# Fitting a minibinder to 1,4-dihydroxy-2-naphthoyl-CoA hydrolase

A phenylalanine sits on a helix beside a β-strand in 1,4-dihydroxy-2-naphthoyl-CoA hydrolase from Cyanobacteriota. It marks the site where a 74-residue minibinder pairs its first strand with the target's strand and lays its second helix alongside.

Target sequence: MSFTYNRTVRFQDTDAAGVVYFANVLGICHEAYEESLEASSINLKDFFTNPSVAFPIVHASVDFLRPMFVGDKLLISLIPQKIGVEKFEITYEVTVAEVVVAKAITRHVCIDASSRSKQELPDEIVQWLETNRRDAEGAERRRSREIM

Starting binder: GDDDALFRASITVKNPEKFVVGERLTEEDLKKLGVEVKFSYKPGNPDAERLYRDAERHRDELIAAALRLMLGRR

Co-folded model of the target and the binder:
């Protein structure tokens, strides 16, 4: 089963007409990313304040399939995938009542926090990627069997 | 599929190593970072057009918020 995060749309997430927009969707997805790291026993303070290693996002995209409104109960699923020795992507799917309302992709690059040069992903991040990839692959196989 | 999206937005940073912490990102800063922003929407759909107009009305604010999330040092 892929990692999931439950999140109710708050008033502050919306514009004057009550609709969630691009930057807020990325922020909500980032909450799910943080929760996934923590579920793998990665301490968030250590991770995001590490003086040696950082993981900036160099690409972010959001597809809005349907509007989201204050009070909507979001289910966010994420699948991280290693795409290089120094890079990973996260694919997000956002649903309300089992209907996909948004999809997002973020690409993260591992850097030395001082020099800002690219460097290899640390082992604990590789382990996080593998655990969440295997769990997602297991869920995909179960769904395929149920359809048959 | 992706073609069914009402509104799509993306931001790419080509030179993330050039990010400098500051109060505001100027056009010069965005050029150094190699920031590319793309908005597209489904024509003729009122929800899509509204999402697009809202994004364009707040373009600078949205880009700044997204870049702080993307590139903020922690």
């Amino acid at each position: 089963m892929s990692f999931t995060y439950n999140r109710t749309v708050r008033f502050q997430d919306t514009d004057a007409a009550g609709v969630v927009y691009f930057a807020n969707v990325l922020g909500i997805c980032h909450e799910a990313y943080e929760e996934s790291l923590e579920a793998s026993s990665i301490n968030l303070k250590d991770f995001f304040t590490n003086p040696s290693v950082a993981f900036p996002i160099v690409h972010a995209s959001v597809d809005f399939l349907r509007p989201m409104f204050v009070g909507d109960k979001l289910l966010i699923s994420l699948i991280p995938q290693k795409i290089g020795v120094e890079k990973f992507e996260i694919t997000y799917e956002v649903t309300v009542a089992e209907v996909v309302v948004a999809k997002a992709i973020t690409r993260h690059v591992c850097i030395d926090a001082s020099s800002r040069s690219k460097q290899e992903l640390p082992d604990e991040i590789v382990q996080w990627l593998e655990t969440n990839r295997r769990d997602a692959e297991g869920a995909e196989r179960r769904r395929s069997r149920e359809i048959m | 599929g992706d073609d069914d999206a009402l509104f799509r937005a993306s931001i790419t940073v080509k030179n993330p190593e050039k990010f400098v912490v500051g109060e505001r990102l100027t056009e010069e800063d965005l050029k150094k970072l190699g920031v590319e922003v793309k908005f597209s929407y489904k024509p003729g759909n009122p929800d899509a057009e509204r999402l697009y107009r809202d994004a364009e009305r707040h373009r600078d604010e949205l880009i700044a918020a997204a870049l702080r999330l993307m590139l903020g040092r922690r």

All structures and binding outcomes here are computed predictions, and none comes from an assay. Each mutant is made from the parent, the best design so far. Target residues are labelled as such, like that phenylalanine, target F22. All others belong to the binder.

## 1. P16L, A65E, L69I

Problem: Loop residue P16 touches target V58. On the helix, A65 grazes target A23, and L69 rests on target L26 and H30. What does replacing them do?

Solution: The edits are predicted to be tolerated, and the parent stays. L16 adds target P56 and I111, E65 settles against target A23, and I69 keeps leucine's partners. The extra contact brings no clear gain.

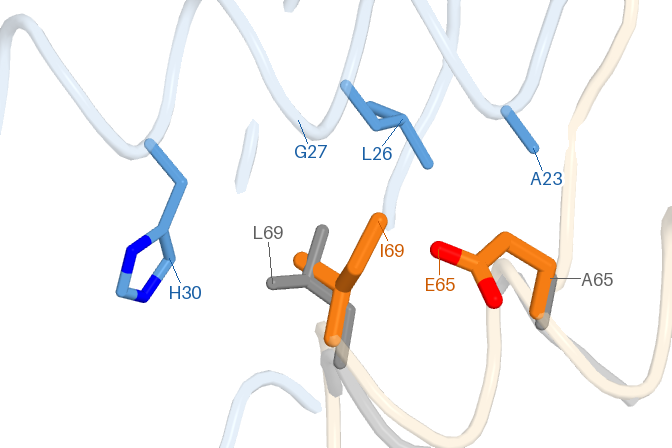
L69I and A65E near target A23, L26 and H30, with old side chains gray, new ones orange and target residues blue. These views use one predicted model apiece and draw its polar contacts as dashes; the text follows the consensus of the predictions, so the two can differ.

## 2. D2K, A9V, E61G, L69M

Problem: D2 lies near the like-charged target D63, strand residue A9 touches target F22, E61 has no steady partner, and L69 meets target L26 and H30. How do these swaps fare?

Solution: Predicted binding is about unchanged, so the parent remains. K2 finds no partner and M69 keeps only target L26. V9 still meets target F22, suggesting room for a small branched side chain.

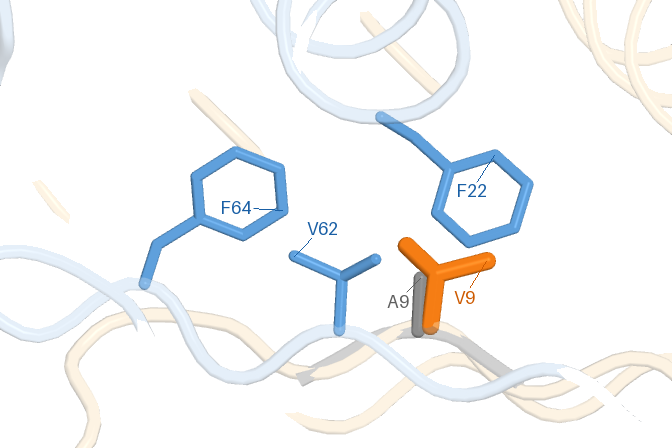
A9V beside target F22, V62 and F64.

## 3. A9F, V13K, R74A

Problem: A9 faces target F22, V13 pairs with the backbone of target V58, and terminal R74 leans on target F48. What happens when all three change?

Solution: This mutant is predicted to be severely damaging. K13 and A74 contact target I57, but F9 and I11 lose target F22, and M70 loses its backbone bond to target I57. The ring at position 9 may crowd the interface.

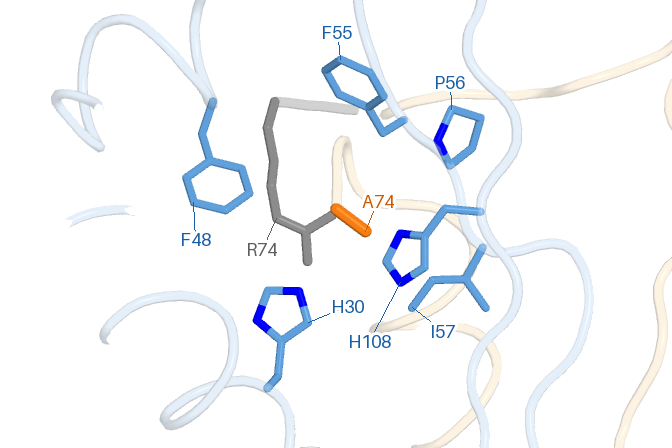
R74A near target F48 and I57, with the old binder laid onto the new pose.

## 4. D47E, E61L, L69K

Problem: Of these helix residues, only L69 has steady partners, target L26 and H30. What does a charge do there?

Solution: The set is predicted to be tolerated, without displacing the parent. K69 shifts to target G27, L61 brushes target V19, and E47 stays free. Position 69 apparently has some latitude.

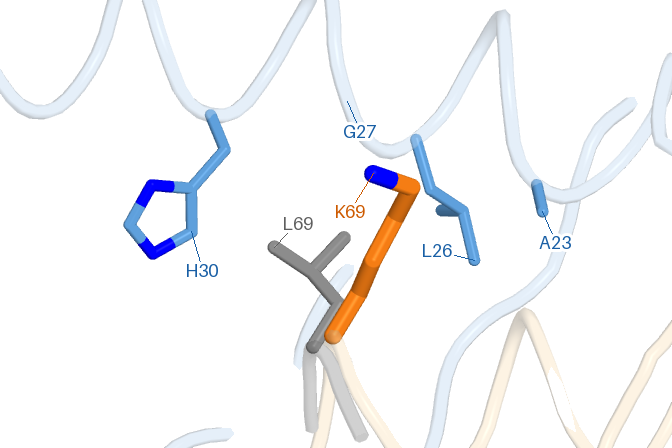
L69K near target L26, G27 and H30.

## 5. S10E, E17K, K18A, A55S

Problem: Strand residue S10 touches target S61, loop residue E17 grazes target R116, and K18 and A55 lack steady contacts. Does rearranging the charges matter?

Solution: The combination is predicted to be advantageous and becomes the parent. E10 keeps target S61, while K17 lies against target R116 and hydrogen-bonds to it through its own backbone. Elsewhere, F39, L51 and D54 gain target F22, F64 and Y21, respectively. Fuller coverage of these aromatic rings may explain the gain, though no single edit can be credited.

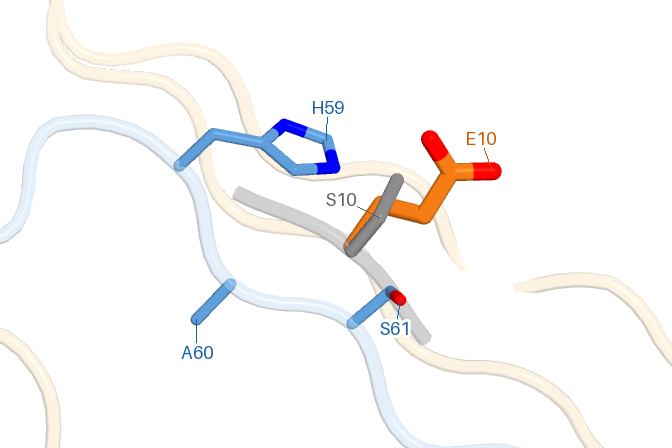
S10E beside target H59, A60 and S61.

## 6. L6Q, A9L, F39M

Problem: L6 spans target L65, R66 and P67, while A9 and second-strand residue F39 share target F22. How does reshaping these contacts play out?

Solution: The change is predicted to be damaging. L9 still touches target F22, but M39 does not, and Q6 packs against target L65 alone. Thinner nonpolar packing is a plausible cause.

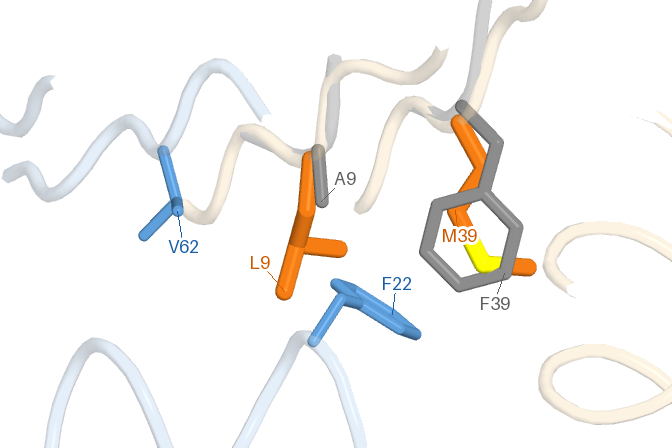
A9L and F39M near target F22 and V62.

## 7. A5L, L6F, F7Y, L69Q

Problem: A5 touches target D63, L6 and F7 pair with the backbone of target F64, and L69 meets target L26 and H30. What follows from a bulkier strand entrance and a polar position 69?

Solution: Together they are predicted to be damaging. L5 gains a backbone bond to target L65, but F6 loses its bond to target F64, and Q69 only skims the surface. F39, D47 and L51 also lose contacts, suggesting that the binder sits differently.

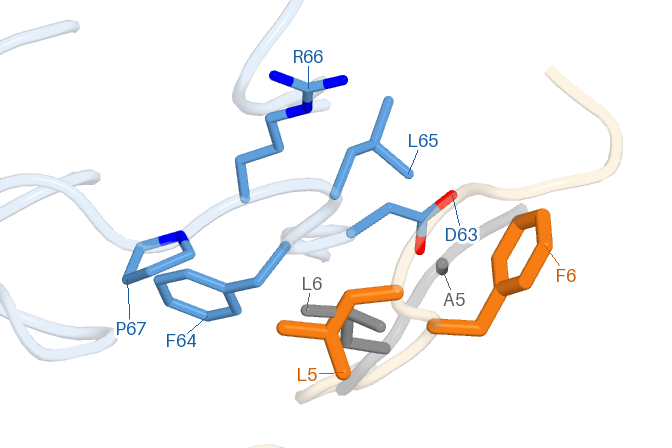
L6F and A5L along target D63 through P67.

## 8. D2Q, A9I, E10G, L62F

Problem: D2 grazes target D63, A9 and E10 touch target F22 and S61, and helix residue L62 covers target Y21, F22 and A23. What does redistributing their bulk do?

Solution: The result is predicted to be strongly damaging. I9 and F39 lose target F22, and F62 loses target Y21. Larger side chains may compete for space, while glycine may loosen the strand.

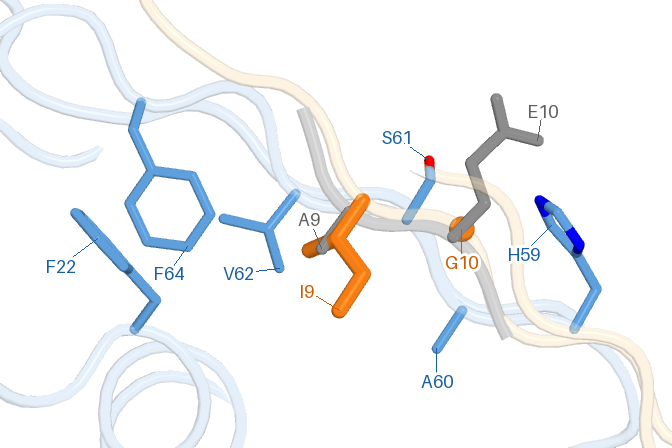
A9I and E10G near target F22, S61 and V62.

## 9. I11F, P16V, S55Y

Problem: Strand residue I11 contacts target F22, P16 meets target V58, and S55 brushes target Y21. How are two more rings received?

Solution: The mutant is predicted to be damaging. F11 and Y55 both touch target F22, and V16 adds target P56. However, K17 loses its bond to target R116, and D47 and L51 lose target P67 and F64. Accommodating the rings may displace the helix.

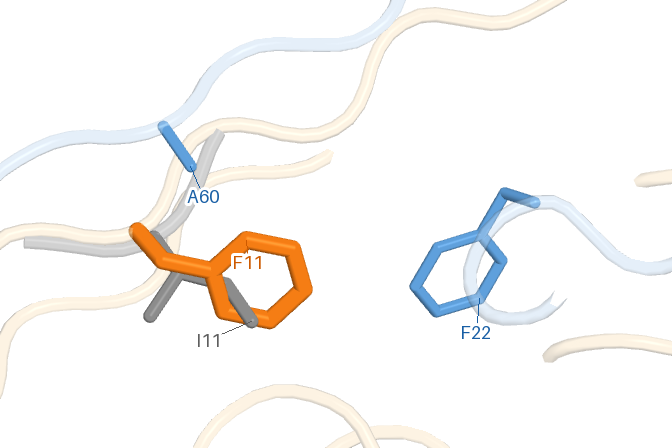
I11F beside target F22 and A60.

## 10. D2A, F7N, E10R, F39M

Problem: D2 hardly reaches target D63, while F7, E10 and F39 rest on target F64, S61 and F22. What comes of removing two rings and reversing a charge?

Solution: These edits are predicted to be very damaging. R10 forms a salt bridge with target D63 and N7 keeps target F64, but M39 leaves target F22. The loss of aromatic bulk probably outweighs the new charge pair.

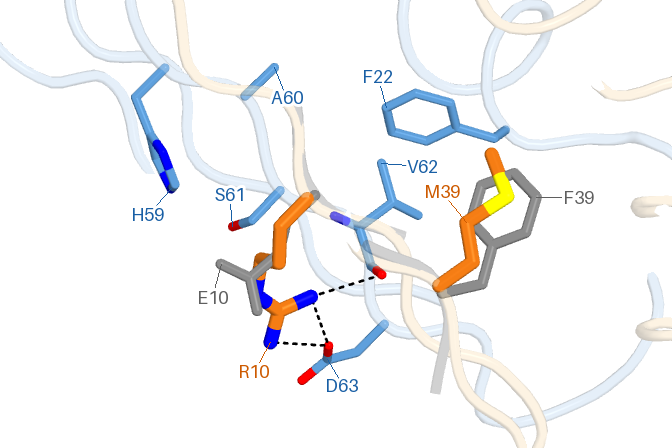
E10R and F39M near target F22, S61 and D63.

## 11. K17E, D47N, L62W, L69R

Problem: K17 holds target R116. Along the helix, D47 meets target P67, L62 covers target Y21 through A23, and L69 meets target L26 and H30. How does the interface respond?

Solution: The prediction is severely damaging. W62 keeps leucine's partners, but E17 only grazes target R116, N47 disengages, and R69 moves to target G27. L51 and H58 lose target F64 and Y21, so several losses probably add up.

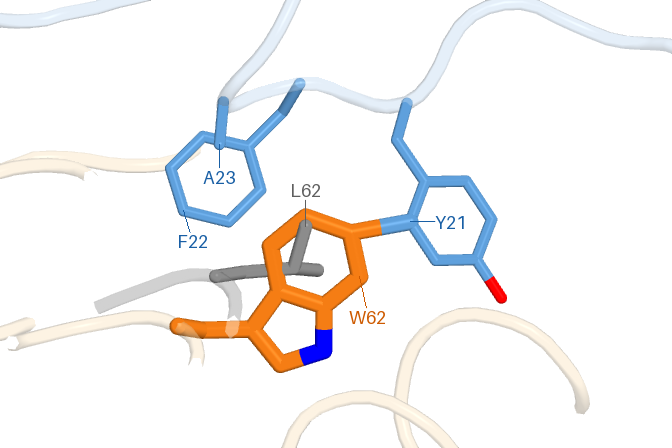
L62W beside target Y21, F22 and A23.

## 12. F19L, L51Y, E61K, L69M

Problem: Loop residue F19 skims target R116, L51 touches target F64, E61 is free, and L69 rests on target L26 and H30. What do their replacements bring?

Solution: They are predicted to be damaging. Y51 adds target V19, Y21 and P67, yet L6, F39 and D47 lose target R66, F22 and P67. Tyrosine may gain its contacts at other residues' expense.

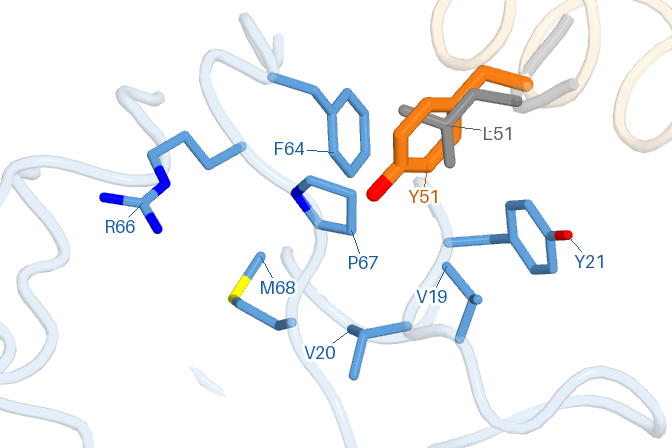
L51Y among target V19, Y21, F64 and P67.

## 13. D2Q, A9K, D54E

Problem: D2 brushes target D63, A9 faces target F22, and helix residue D54 touches target Y21. What do longer polar side chains do?

Solution: This set is predicted to be highly damaging. K9 touches target F22 while F39 and L62 lose it. E54 hydrogen-bonds to target Y21 but approaches the acidic target D15. A charge in a nonpolar cluster and repulsion between acids could both contribute.

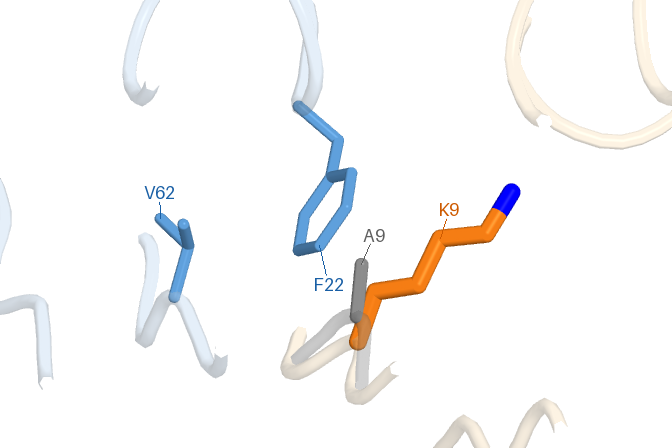
A9K beside target F22 and V62.

## 14. F7Y, D47A, L51P, E61Q

Problem: F7 and L51 share target F64, D47 touches target P67, and E61 has no steady partner. What is the effect of editing them together?

Solution: The effect is predicted to be severely damaging. Y7 retains target F64, but A47 and P51 lose contact, and H58 leaves target Y21. Proline lacks the backbone hydrogen donor a helix uses, so it may distort this segment.

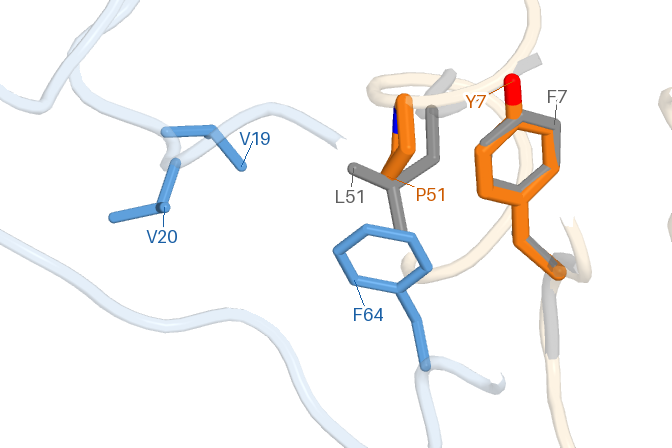
F7Y and L51P near target V19, V20 and F64.

## 15. F7H, R8F, D54F, A66L

Problem: F7 rests on target F64, R8 forms a salt bridge with target D63, D54 touches target Y21, and A66 grazes target F22. How does trading charges for rings turn out?

Solution: The mutant is predicted to be damaging. H7 hydrogen-bonds to target Y21 and L66 meets target F22 and A23, but the salt bridge and K17's bond to target R116 disappear. The new contacts apparently fail to compensate.

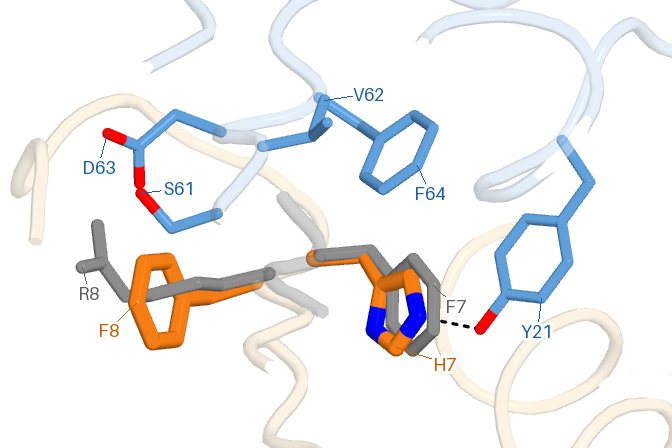
F7H and R8F near target Y21, D63 and F64.

## 16. F19E, A64Q, L69I

Problem: F19 skims target R116, helix residue A64 has no steady contact, and L69 meets target L26 and H30. Do these peripheral edits register?

Solution: They are predicted to be advantageous, and this mutant becomes the parent. I69 adds target G27, while E19 and Q64 have no steady partners. Isoleucine may fit this helical patch better, but L69I also appears in mutant 1 without a gain, so the contacts do not fully explain the result.

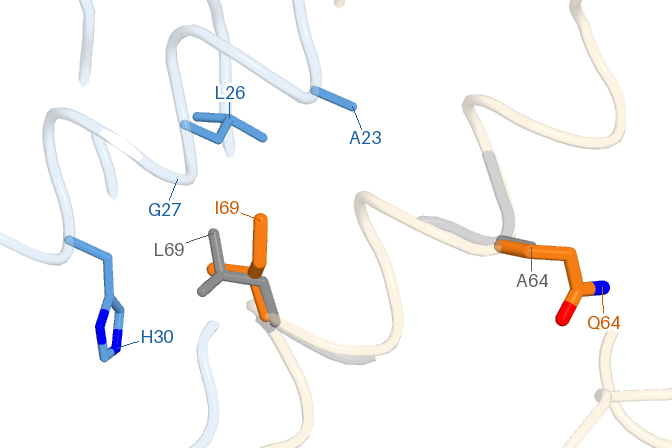
L69I and A64Q with target L26, G27 and H30.

## 17. K17Y, L62Y, L71Y

Problem: K17 hydrogen-bonds to target R116, L62 covers target Y21 and F22, and L71 brushes target P56 and I57. What do three tyrosines change?

Solution: The trio is predicted to be damaging. Y17 adds target I111 and K118 but loses lysine's bond to the backbone of target R116. Y62 keeps its partners and Y71 meets target P56, while L51 and A66 lose target Y21 and F22. The added bulk may unsettle the helix.

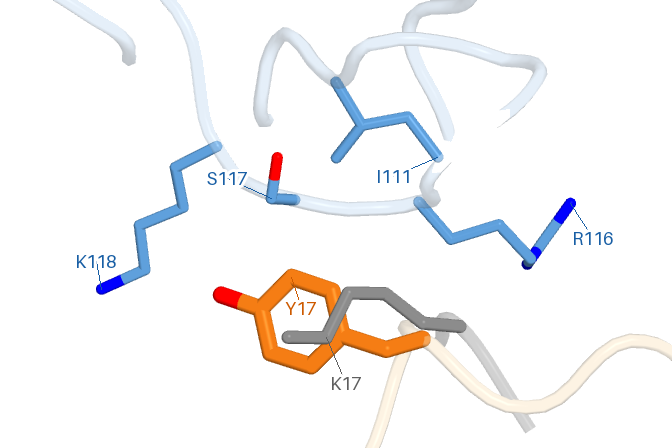
K17Y near target I111, R116 and K118.

## 18. P16L, G22K, A65E

Problem: P16 touches target P56 and V58, loop residue G22 is free, and A65 grazes target A23. Does extending their reach matter?

Solution: The edits are predicted to be tolerated and are not carried forward. L16 adds target V109 and a backbone bond to target R116, and E65 meets target A23. As in mutant 1, extra contact here seems to count for little.

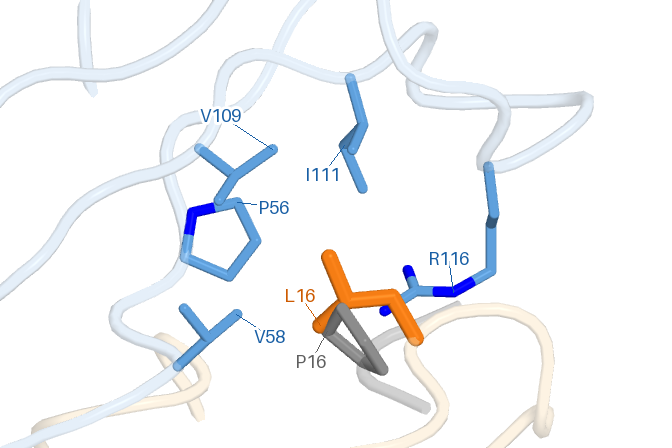
P16L near target P56, V58, V109 and R116.

## What this target wants from a binder

The best design is mutant 16, which is predicted to bind better than the start and has a confidently modelled interface. It carries S10E, E17K, K18A, F19E, A55S, A64Q and L69I.

Final binder: GDDDALFRAEITVKNPKAEVVGERLTEEDLKKLGVEVKFSYKPGNPDAERLYRDSERHRDELIQAALRIMLGRR

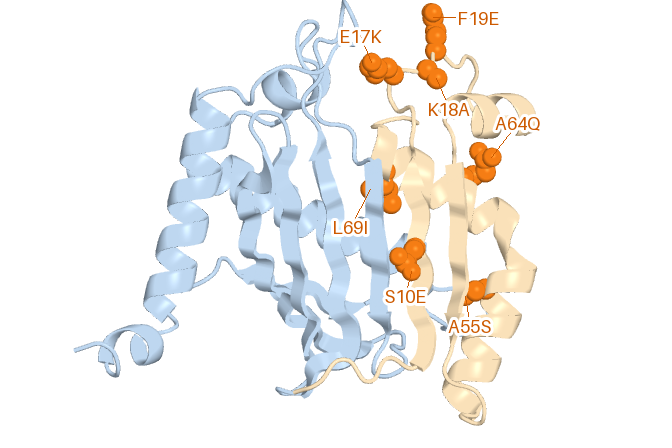
The final complex, with the target pale blue, the binder pale orange and side chains that differ from the start as orange spheres.

The predictions favor a strand whose backbone pairs with target F64, V62, A60 and V58 through L6, F7, A9, I11 and V13. M70 adds a backbone bond to target I57, R8 supplies a positive charge for target D63, and K17 hydrogen-bonds to target R116.

Around that strand, they favor closely fitted nonpolar side chains: a small A9, an aromatic F39 and L62 against target F22, with F7 and L51 against target F64. D54 and H58 help cover target Y21. Position 69 is more permissive, with isoleucine in the best design.

They disfavor residues larger than valine at position 9, glycine in the strand, proline in the helix, removal of the F39 ring, and new rings crowding target Y21 and F22. Each of these lessons is an inference from edits made in groups. Throughout, a new contact is worth little in the predictions when established ones are lost along the way.